# Fitting a helical minibinder to MreC

How can a helical binder cover a surface that is partly greasy and partly polar? This site on the cell shape-determining protein MreC, from an Actinomycetes bacterium, consists of strands and loops where glycines and nonpolar side chains lie beside amides and charges. Burying the nonpolar parts is generally favorable, but any polar group buried with them needs a partner to replace the water it loses.

The target sequence is: MRENQGLTFAPGIPSVAAEVVAASPGNFEDTIAINRGTKDGVSIGMPVVSGEGVIGRISGVARSRSTIRLITDPDSGIGVRFSLTNTFAVAQGRSGSNLMRVDFVAPDTTVKKGELIVTSGLQNAAYPSGLPVGKVASIDRSVANLDQTIYATPLVDLRRIEFVRVLLWTGTGSAG

The 75-residue minibinder starts as: SPIPPRLETMAQIIAHRLQSAAALERLRRIIRELQRQGVSDDEIARRLKRMNAKAEEYGPALAGNDEFFRRLLRP

This is the structural model for those sequences.
Amino acid sequence: MRENQGLTFAPGIPSVAAEVVAASPGNFEDTIAINRGTKDGVSIGMPVVSGEGVIGRISGVARSRSTIRLITDPDSGIGVRFSLTNTFAVAQGRSGSNLMRVDFVAPDTTVKKGELIVTSGLQNAAYPSGLPVGKVASIDRSVANLDQTIYATPLVDLRRIEFVRVLLWTGTGSAG
Amino acid sequence: SPIPPRLETMAQIIAHRLQSAAALERLRRIIRELQRQGVSDDEIARRLKRMNAKAEEYGPALAGNDEFFRRLLRP
């Protein structure tokens, strides 16, 4: 019997286990390649997780290999919500950093350091709702602008990934 | 060209607050127009952030408010 270990936060979603075969050390290009491709049911846009949470989405596929755009990539803009208030936000990656900037937060939202952020599941969601993404690492409130600058650390150490699971999730599909 | 994921996600949040699928399509059209005019993604995001604050405050009442959407066209 094959165990679907490490997916306690995504019950009922089929997945394919994969190994990392290449990672980009420079942080300027594709970041992670895995040993699964179209022959294994992998398609562009599918979410990728490890045992602790979301790491990214499939950005390219070949027959036996795929590439993953990580949530720390500057071109990533993952919809999240704060677990304590369910307030929506956008987590954007930053090159050369394990921090994501969490932006688009309503000005009066109470946010706590250490608070979990999860995928939002909004319209045409690239991710199922409620997948763990990261924790609030710092909050910098600008008095002049009445704004909050929030940084979060991914739950997964993205520099040390060896094994992942590709969620075979085609939930709402893309409208677009 | 496709709307960058960050800007698309921002538009989705605003449309959710306005409870309006039509608002999402209107925001997408304006974002594409701004891109065509050469407005940077960061500037578009800044404008969307200001709109989000208004959408949070006034909610669905803004869904049909033309001036609200026209502000996205201005710095």
């Amino acid at each position: 019997m094959r165990e679907n270990q490490g997916l306690t936060f995504a019950p009922g979603i089929p997945s394919v286990a994969a190994e990392v075969v290449a990672a980009s050390p420079g942080n300027f290009e594709d970041t992670i390649a895995i040993n699964r491709g179209t022959k294994d049911g992998v398609s562009i846009g599918m979410p990728v997780v490890s045992g602790e949470g979301v790491i990214g989405r499939i950005s390219g596929v070949a027959r036996s290999r795929s590439t993953i755009r990580l949530i720390t990539d500057p071109d990533s803009g993952i919809g999240v919500r704060f677990s304590l208030t369910n307030t929506f936000a956008v987590a954007q990656g930053r090159s050369g950093s394990n921090l994501m900037r969490v932006d688009f937060v309503a000005p009066d939202t109470t946010v706590k350091k250490g608070e979990l952020i999860v995928t939002s599941g909004l319209q045409n969601a690239a991710y199922p709702s409620g997948l763990p993404v990261g924790k609030v690492a710092s909050i910098d409130r600008s008095v002049a602008n009445l704004d909050q600058t929030i940084y979060a650390t991914p739950l997964v150490d993205l520099r040390r990934i060896e094994f992942v699971r590709v969620l075979l999730w085609t939930g709402t599909g893309s409208a677009g | 060209s496709p709307i960058p994921p960050r800007l698309e996600t921002m538009a989705q949040i605003i449309a959710h607050r306005l409870q309006s699928a039509a608002a999402l399509e209107r925001l997408r059209r304006i974002i594409r127009e701004l891109q065509r005019q050469g407005v940077s993604d960061d500037e578009i995001a800044r404008r969307l952030k200001r709109m989000n604050a208004k959408a949070e405050e006034y909610g669905p009442a803004l869904a049909g408010n033309d001036e609200f959407f026209r502000r996205l066209l201005r710095p």

Every structure and outcome here comes from computer prediction, with nothing measured in the laboratory. Each step edits the binder and is compared with the best design so far, initially the starting design.

## 1. R6->Q and M10->L

What happens when R6->Q and M10->L are made together in helix 1?

Predicted binding is much weaker, and the edits are dropped. In the starting design, R6 lies against the target's Q92 and hydrogen-bonds to it, while M10 touches the target's F104. Both replacements are shorter and may fall short of these partners. The variant has no reliable modelled position, however, so its contacts are unknown and neither edit can be singled out.

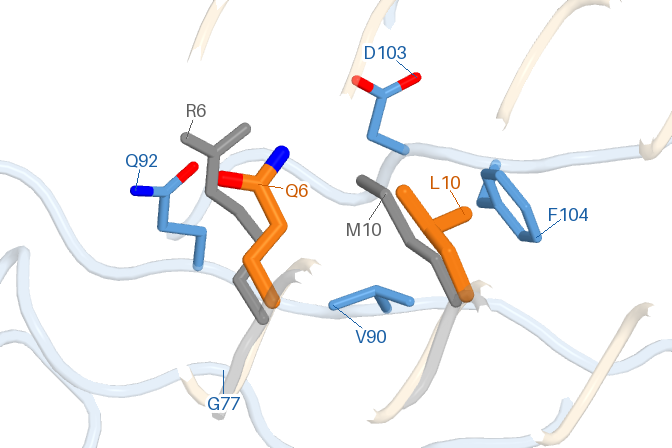
R6->Q and M10->L are laid onto the earlier design's pose near target Q92 and F104, with old side chains gray, new ones orange and target residues blue. Dashes in these pictures mark polar contacts in a single prediction; the text counts only contacts that most of the models share.

## 2. I13->F and N52->M

How does the binder fare with I13->F in helix 1 and N52->M in helix 3?

It is expected to be a weaker binder, so the starting design stays. I13 sits among the target's F88, A89, F104 and L122, and N52 also meets F104. Both replacements are nonpolar, but a phenyl ring may be too bulky for the space isoleucine fills. That is only a guess, because the variant cannot be placed with confidence and two positions change.

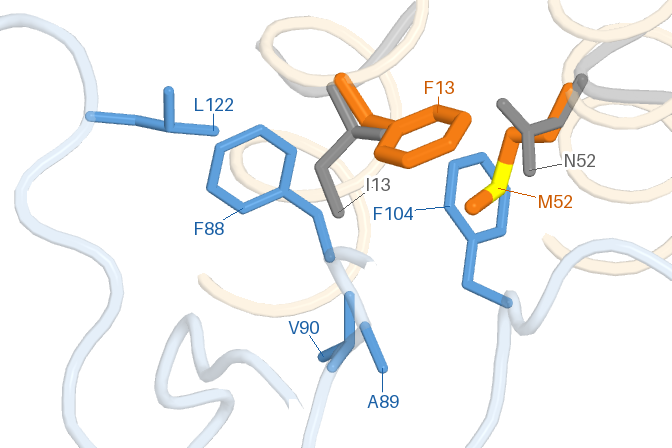
I13->F and N52->M are overlaid on the earlier pose beside target F88, A89, F104 and L122.

## 3. M10->H and R28->M

What follows from M10->H in helix 1 with R28->M in helix 2?

The pair makes predicted binding much weaker and is discarded. R28 only grazes the target's N124, whereas M10 rests against F104. Replacing a flexible, nonpolar chain with a polar ring at position 10 therefore seems the likelier cause, although there is no dependable pose to confirm it.

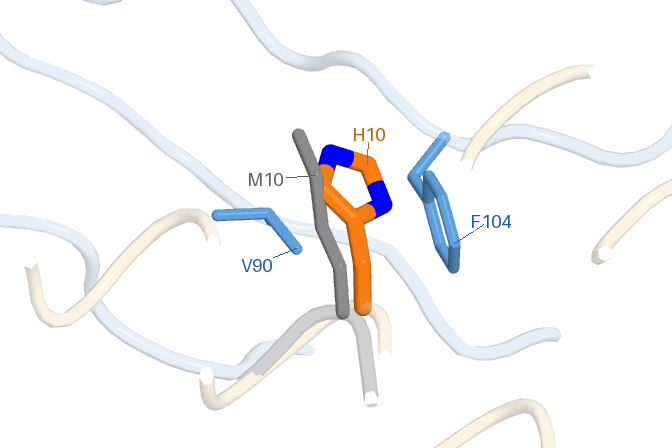
M10->H is overlaid on the earlier pose near target V90 and F104.

## 4. R6->N and Q12->L

What do R6->N and Q12->L, both in helix 1, do to the design?

A much weaker binder is expected, and neither edit is kept. The original side chains both make hydrogen bonds, R6 to the target's Q92 and Q12 to the backbone of its Q123. Asparagine has far less reach than arginine, and leucine's side chain cannot hydrogen-bond at all. Either loss could matter, but the variant's placement is too uncertain to tell.

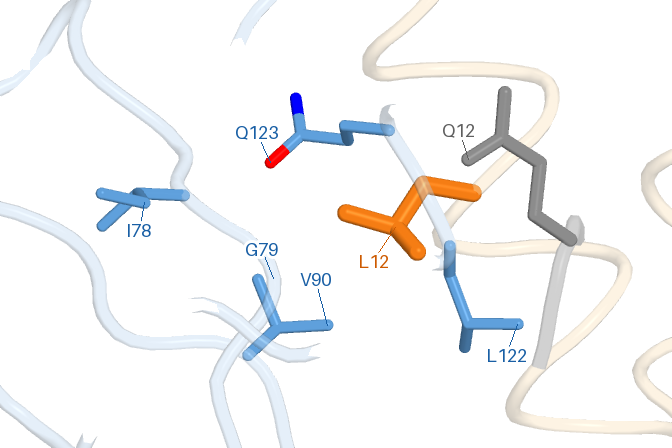
Q12->L is shown with target I78, G79, V90, L122 and Q123.

## 5. M10->R and Q12->E

How does helix 1 respond to M10->R together with Q12->E?

Predicted binding is much weaker, leaving the starting design in place. Arginine brings a charge to the position that meets the target's F104. Glutamate keeps glutamine's shape but loses its ability to donate a hydrogen bond, which may be what the target's Q123 backbone needs. With no trustworthy pose, both explanations remain inferences.

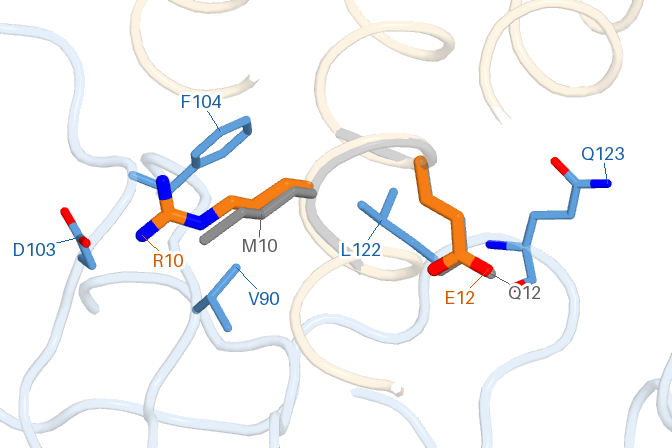
M10->R and Q12->E are laid onto the earlier pose near target V90, F104, L122 and Q123.

## 6. T9->I

What is the effect of T9->I alone, in helix 1?

Predicted binding is stronger, and this becomes the best design so far. T9 hydrogen-bonds to the backbone of the target's G77 and touches V90. Isoleucine gives up that bond but covers G77, I78, G79, V90 and Q123. Glycines leave a strand's surface exposed, so a larger nonpolar side chain can lie close, and this wider coverage probably outweighs the lost bond. Elsewhere, the binder's P5 reaches G77, while its E56 loses contact with the target's A106.

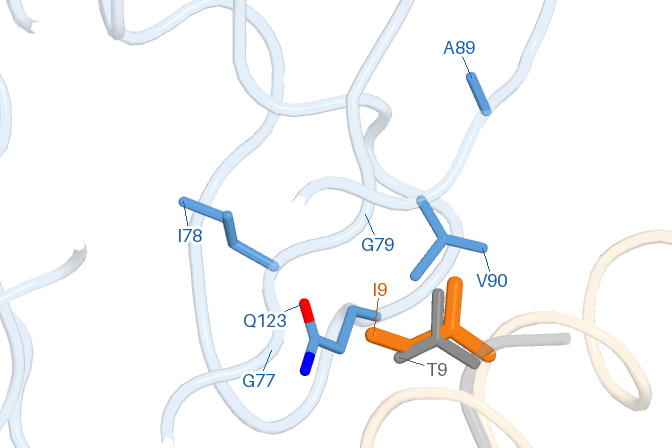
T9->I is shown against target G77, I78, G79, V90 and Q123.

## 7. R28->S and N52->Y

With I9 in place, what comes of R28->S in helix 2 and N52->Y in helix 3?

The result is expected to be a stronger binder, and both edits are carried forward. Position 28 has no lasting target contact before or after. Position 52 touches the target's F104 in both designs, but tyrosine offers it a broad aromatic surface. That is a plausible source of the gain, though neither edit is tested alone. The binder's Q12 also gains contact with L122 and hydrogen bonds to the backbone of Q123 and N124, while I9 leaves Q123.

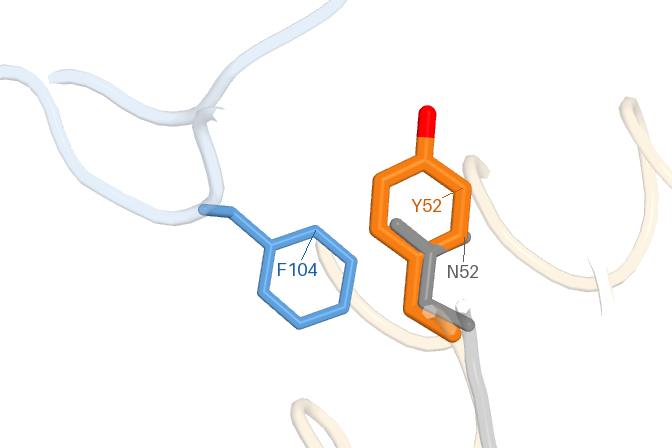
N52->Y is shown beside target F104.

## 8. I14->L and F69->Y

Where do I14->L in helix 1 and F69->Y in helix 5 leave the design?

Predicted binding is about the same, so the edits are not adopted. I14 rests against the target's F104, which leucine only brushes. Position 69 makes no consistent target contact as either residue. The binder's Q12 loses its contacts with L122 and N124, and its L24 leaves Q123, with little apparent cost.

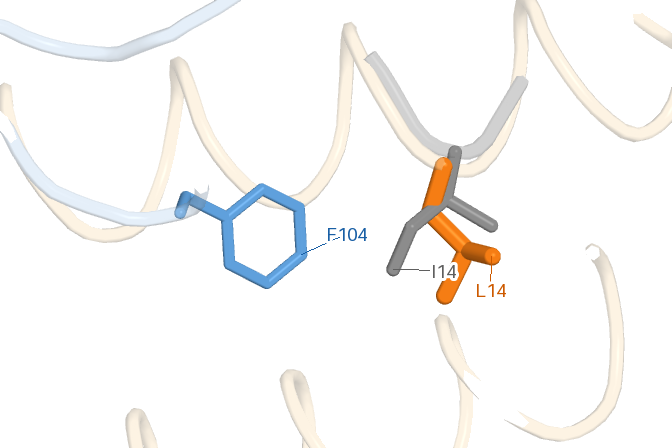
I14->L is shown next to target F104.

## 9. L24->Y and L48->Y

What happens with L24->Y in helix 2 and L48->Y in helix 3?

The variant is expected to be a weaker binder and is set aside. L24 lies against the target's Q123 and N124, and L48 against F104. Y24 holds no regular contact and Y48 merely skims F104, although I9 regains Q123. The larger rings seem to fit less well than the leucines, but their separate effects are unknown.

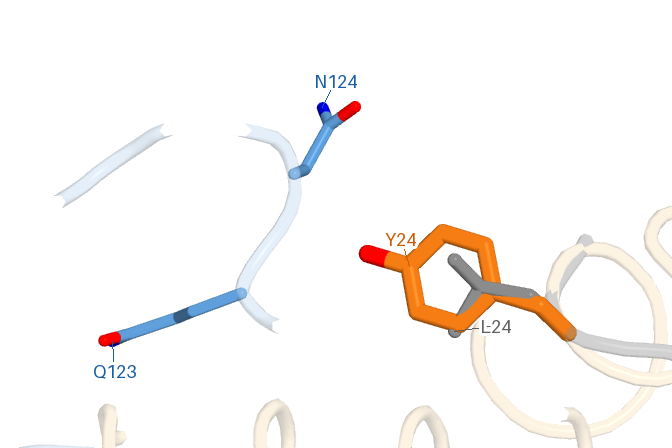
L24->Y is shown near target Q123 and N124.

## 10. M10->I

How does the single edit M10->I in helix 1 turn out?

Predicted binding is weaker, so methionine stays. In the best design so far, M10 spans the target's V90 and F104, whereas isoleucine reaches only F104. The binder's R6 trades its hydrogen bond with Q92 for a salt bridge with D103, and Q12 loses its bonds to the target backbone. Being nonpolar is apparently not enough here: methionine's length and flexibility probably matter too, which also fits the variants with leucine, histidine and arginine.

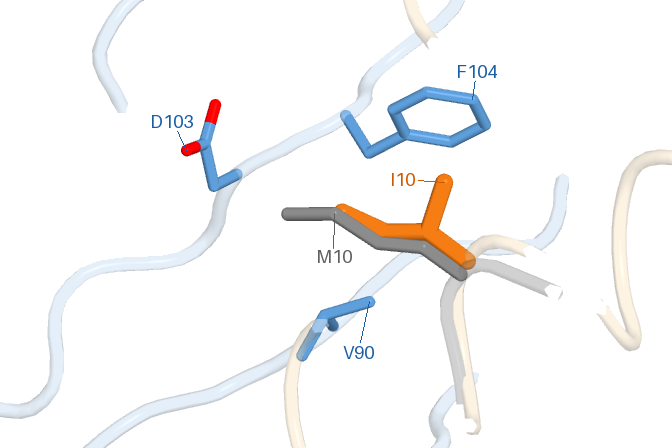
M10->I is shown with target V90, D103 and F104.

## 11. I14->L and R71->G

What results from pairing I14->L in helix 1 with R71->G in helix 5?

There is little change in predicted binding, and the best design so far stands. L14 again has only a glancing contact with the target's F104, and position 71 stays clear of the interface. The binder's I9 gains Q123 as L24 loses it, and Q12 gives up its backbone hydrogen bonds, suggesting that those bonds are dispensable in this design.

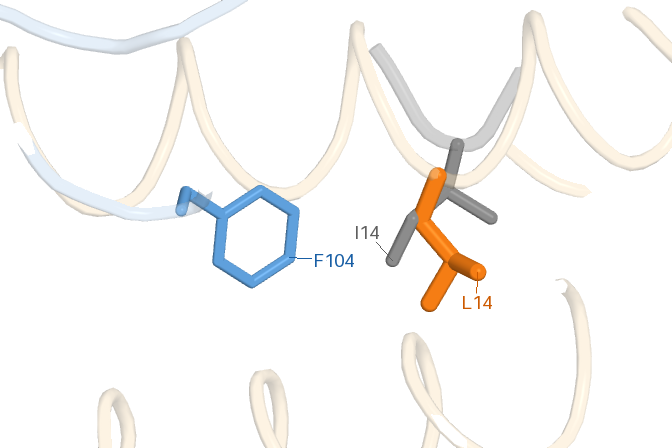
I14->L is drawn alongside target F104.

## 12. I14->L

What does I14->L do by itself in helix 1?

Predicted binding is essentially unchanged, and the edit is not kept. Leucine touches the target's F104 more lightly than isoleucine does. Q12 loses its contacts with L122, Q123 and N124, while I9 picks up Q123 and E56 picks up A106. Position 14 appears to tolerate either of these similar nonpolar side chains.

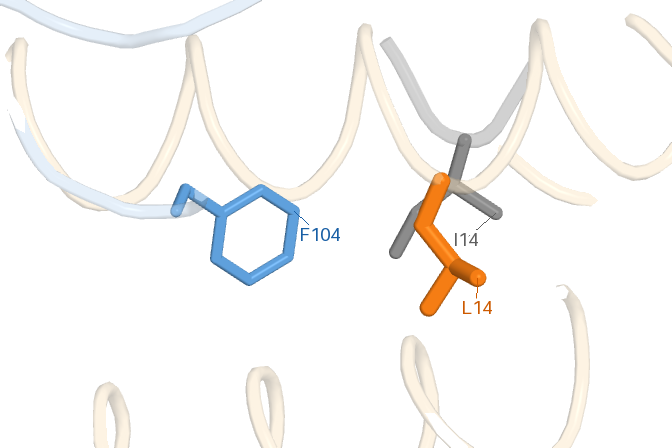
The lone edit I14->L is shown by target F104.

## 13. I9->M and K49->Y

How does the design fare with I9->M in helix 1 and K49->Y in helix 3?

It is expected to be a much weaker binder, and both edits are rejected. Methionine keeps the target's G79 and V90 but lets go of G77 and I78. K49 touches F104 and forms a salt bridge with D103, despite the like charge of the target's R101 nearby. Tyrosine loses that bridge, touches F104 and P107, and hydrogen-bonds to D147 and the V105 backbone. These new contacts seem not to make up for poorer strand coverage, the missing charge pair, or both.

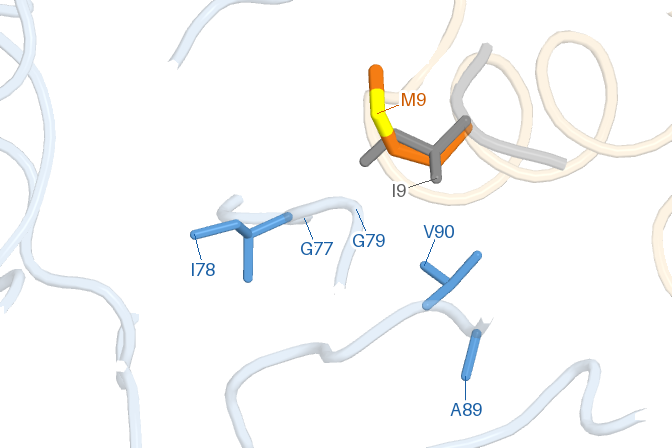
I9->M is shown over target G77, I78, G79 and V90.

## 14. I14->L and E56->N

What comes of I14->L in helix 1 combined with E56->N in helix 3?

Stronger binding is predicted, making this the best design so far. L14 now sits against the target's F104, as I14 did. E56 has no stable contact, but the shorter, neutral asparagine meets the target's P107, and Y52 extends to A106. Q12 loses L122 and N124, and L24 leaves Q123. Since I14->L alone makes little difference, the gain probably comes from N56 fitting this loop, either by itself or together with L14.

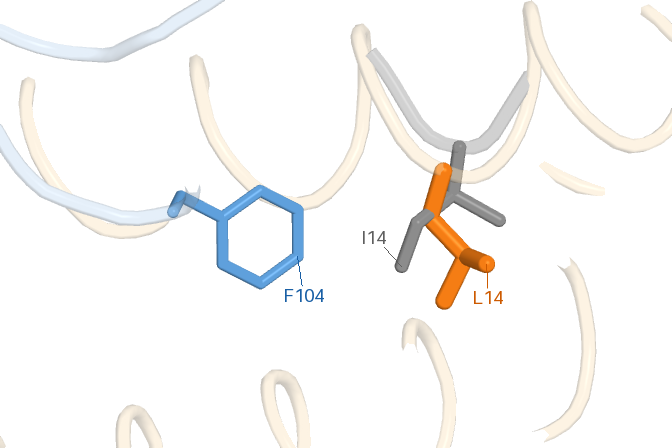
I14->L is pictured with target F104.

## 15. I13->Q and L48->A

What is the effect of I13->Q in helix 1 with L48->A in helix 3?

Predicted binding is much weaker, and the edits are dropped. I13 touches the target's F88, A89 and F104. Glutamine keeps F88, meets G79 and L122, and hydrogen-bonds to S120 and the A89 backbone, but loses F104. A48 still touches F104 with a much smaller side chain. The binder shifts: R6 leaves its Q92 bond for D103, close to the like-charged R101, while I9 loses G79 and M10 loses V90. The new polar contacts apparently cannot replace the nonpolar fit, though the two edits cannot be separated.

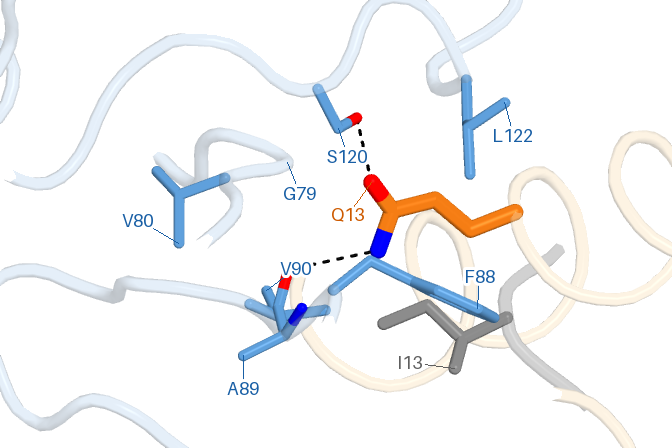
I13->Q is shown among target G79, F88, A89, S120 and L122.

## What MreC wants from a binder

The best design overall comes from step 14 and carries T9->I, I14->L, R28->S, N52->Y and E56->N. Its modelled interface is confident, and it is expected to be a much stronger binder than the starting design.

Its sequence is: SPIPPRLEIMAQILAHRLQSAAALERLSRIIRELQRQGVSDDEIARRLKRMYAKANEYGPALAGNDEFFRRLLRP

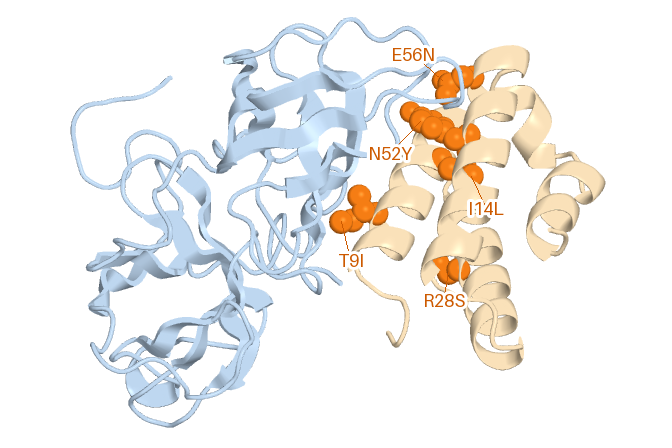
The final complex is shown with the target pale blue, the binder pale orange and the side chains that differ from the start as orange spheres.

The predictions favor surrounding the target's F104 with nonpolar surface from helices 1 and 3. This calls for a long, flexible methionine at binder position 10, isoleucine at 13, leucine or isoleucine at 14, leucine at 48 and tyrosine at 52. Along the target's strands, they favor a branched isoleucine at position 9 to cover G77 through G79 and V90. The binder's P5 adds contact with G77, and its H16 with F88 and L122.

Among polar side chains, the favored design keeps R6 bonded to the target's Q92 and K49 paired with D103, and places a neutral N56 against P107.

The predictions argue against shortening or branching position 10. More tentatively, since these edits come in pairs, they disfavor polar residues at 10 and 13, shorter residues at 6, large rings at 13, 24 and 48, alanine at 48, leucine or glutamate at 12, and loss of the charge at 49. Extra hydrogen bonds do not appear to compensate for a poorer nonpolar fit.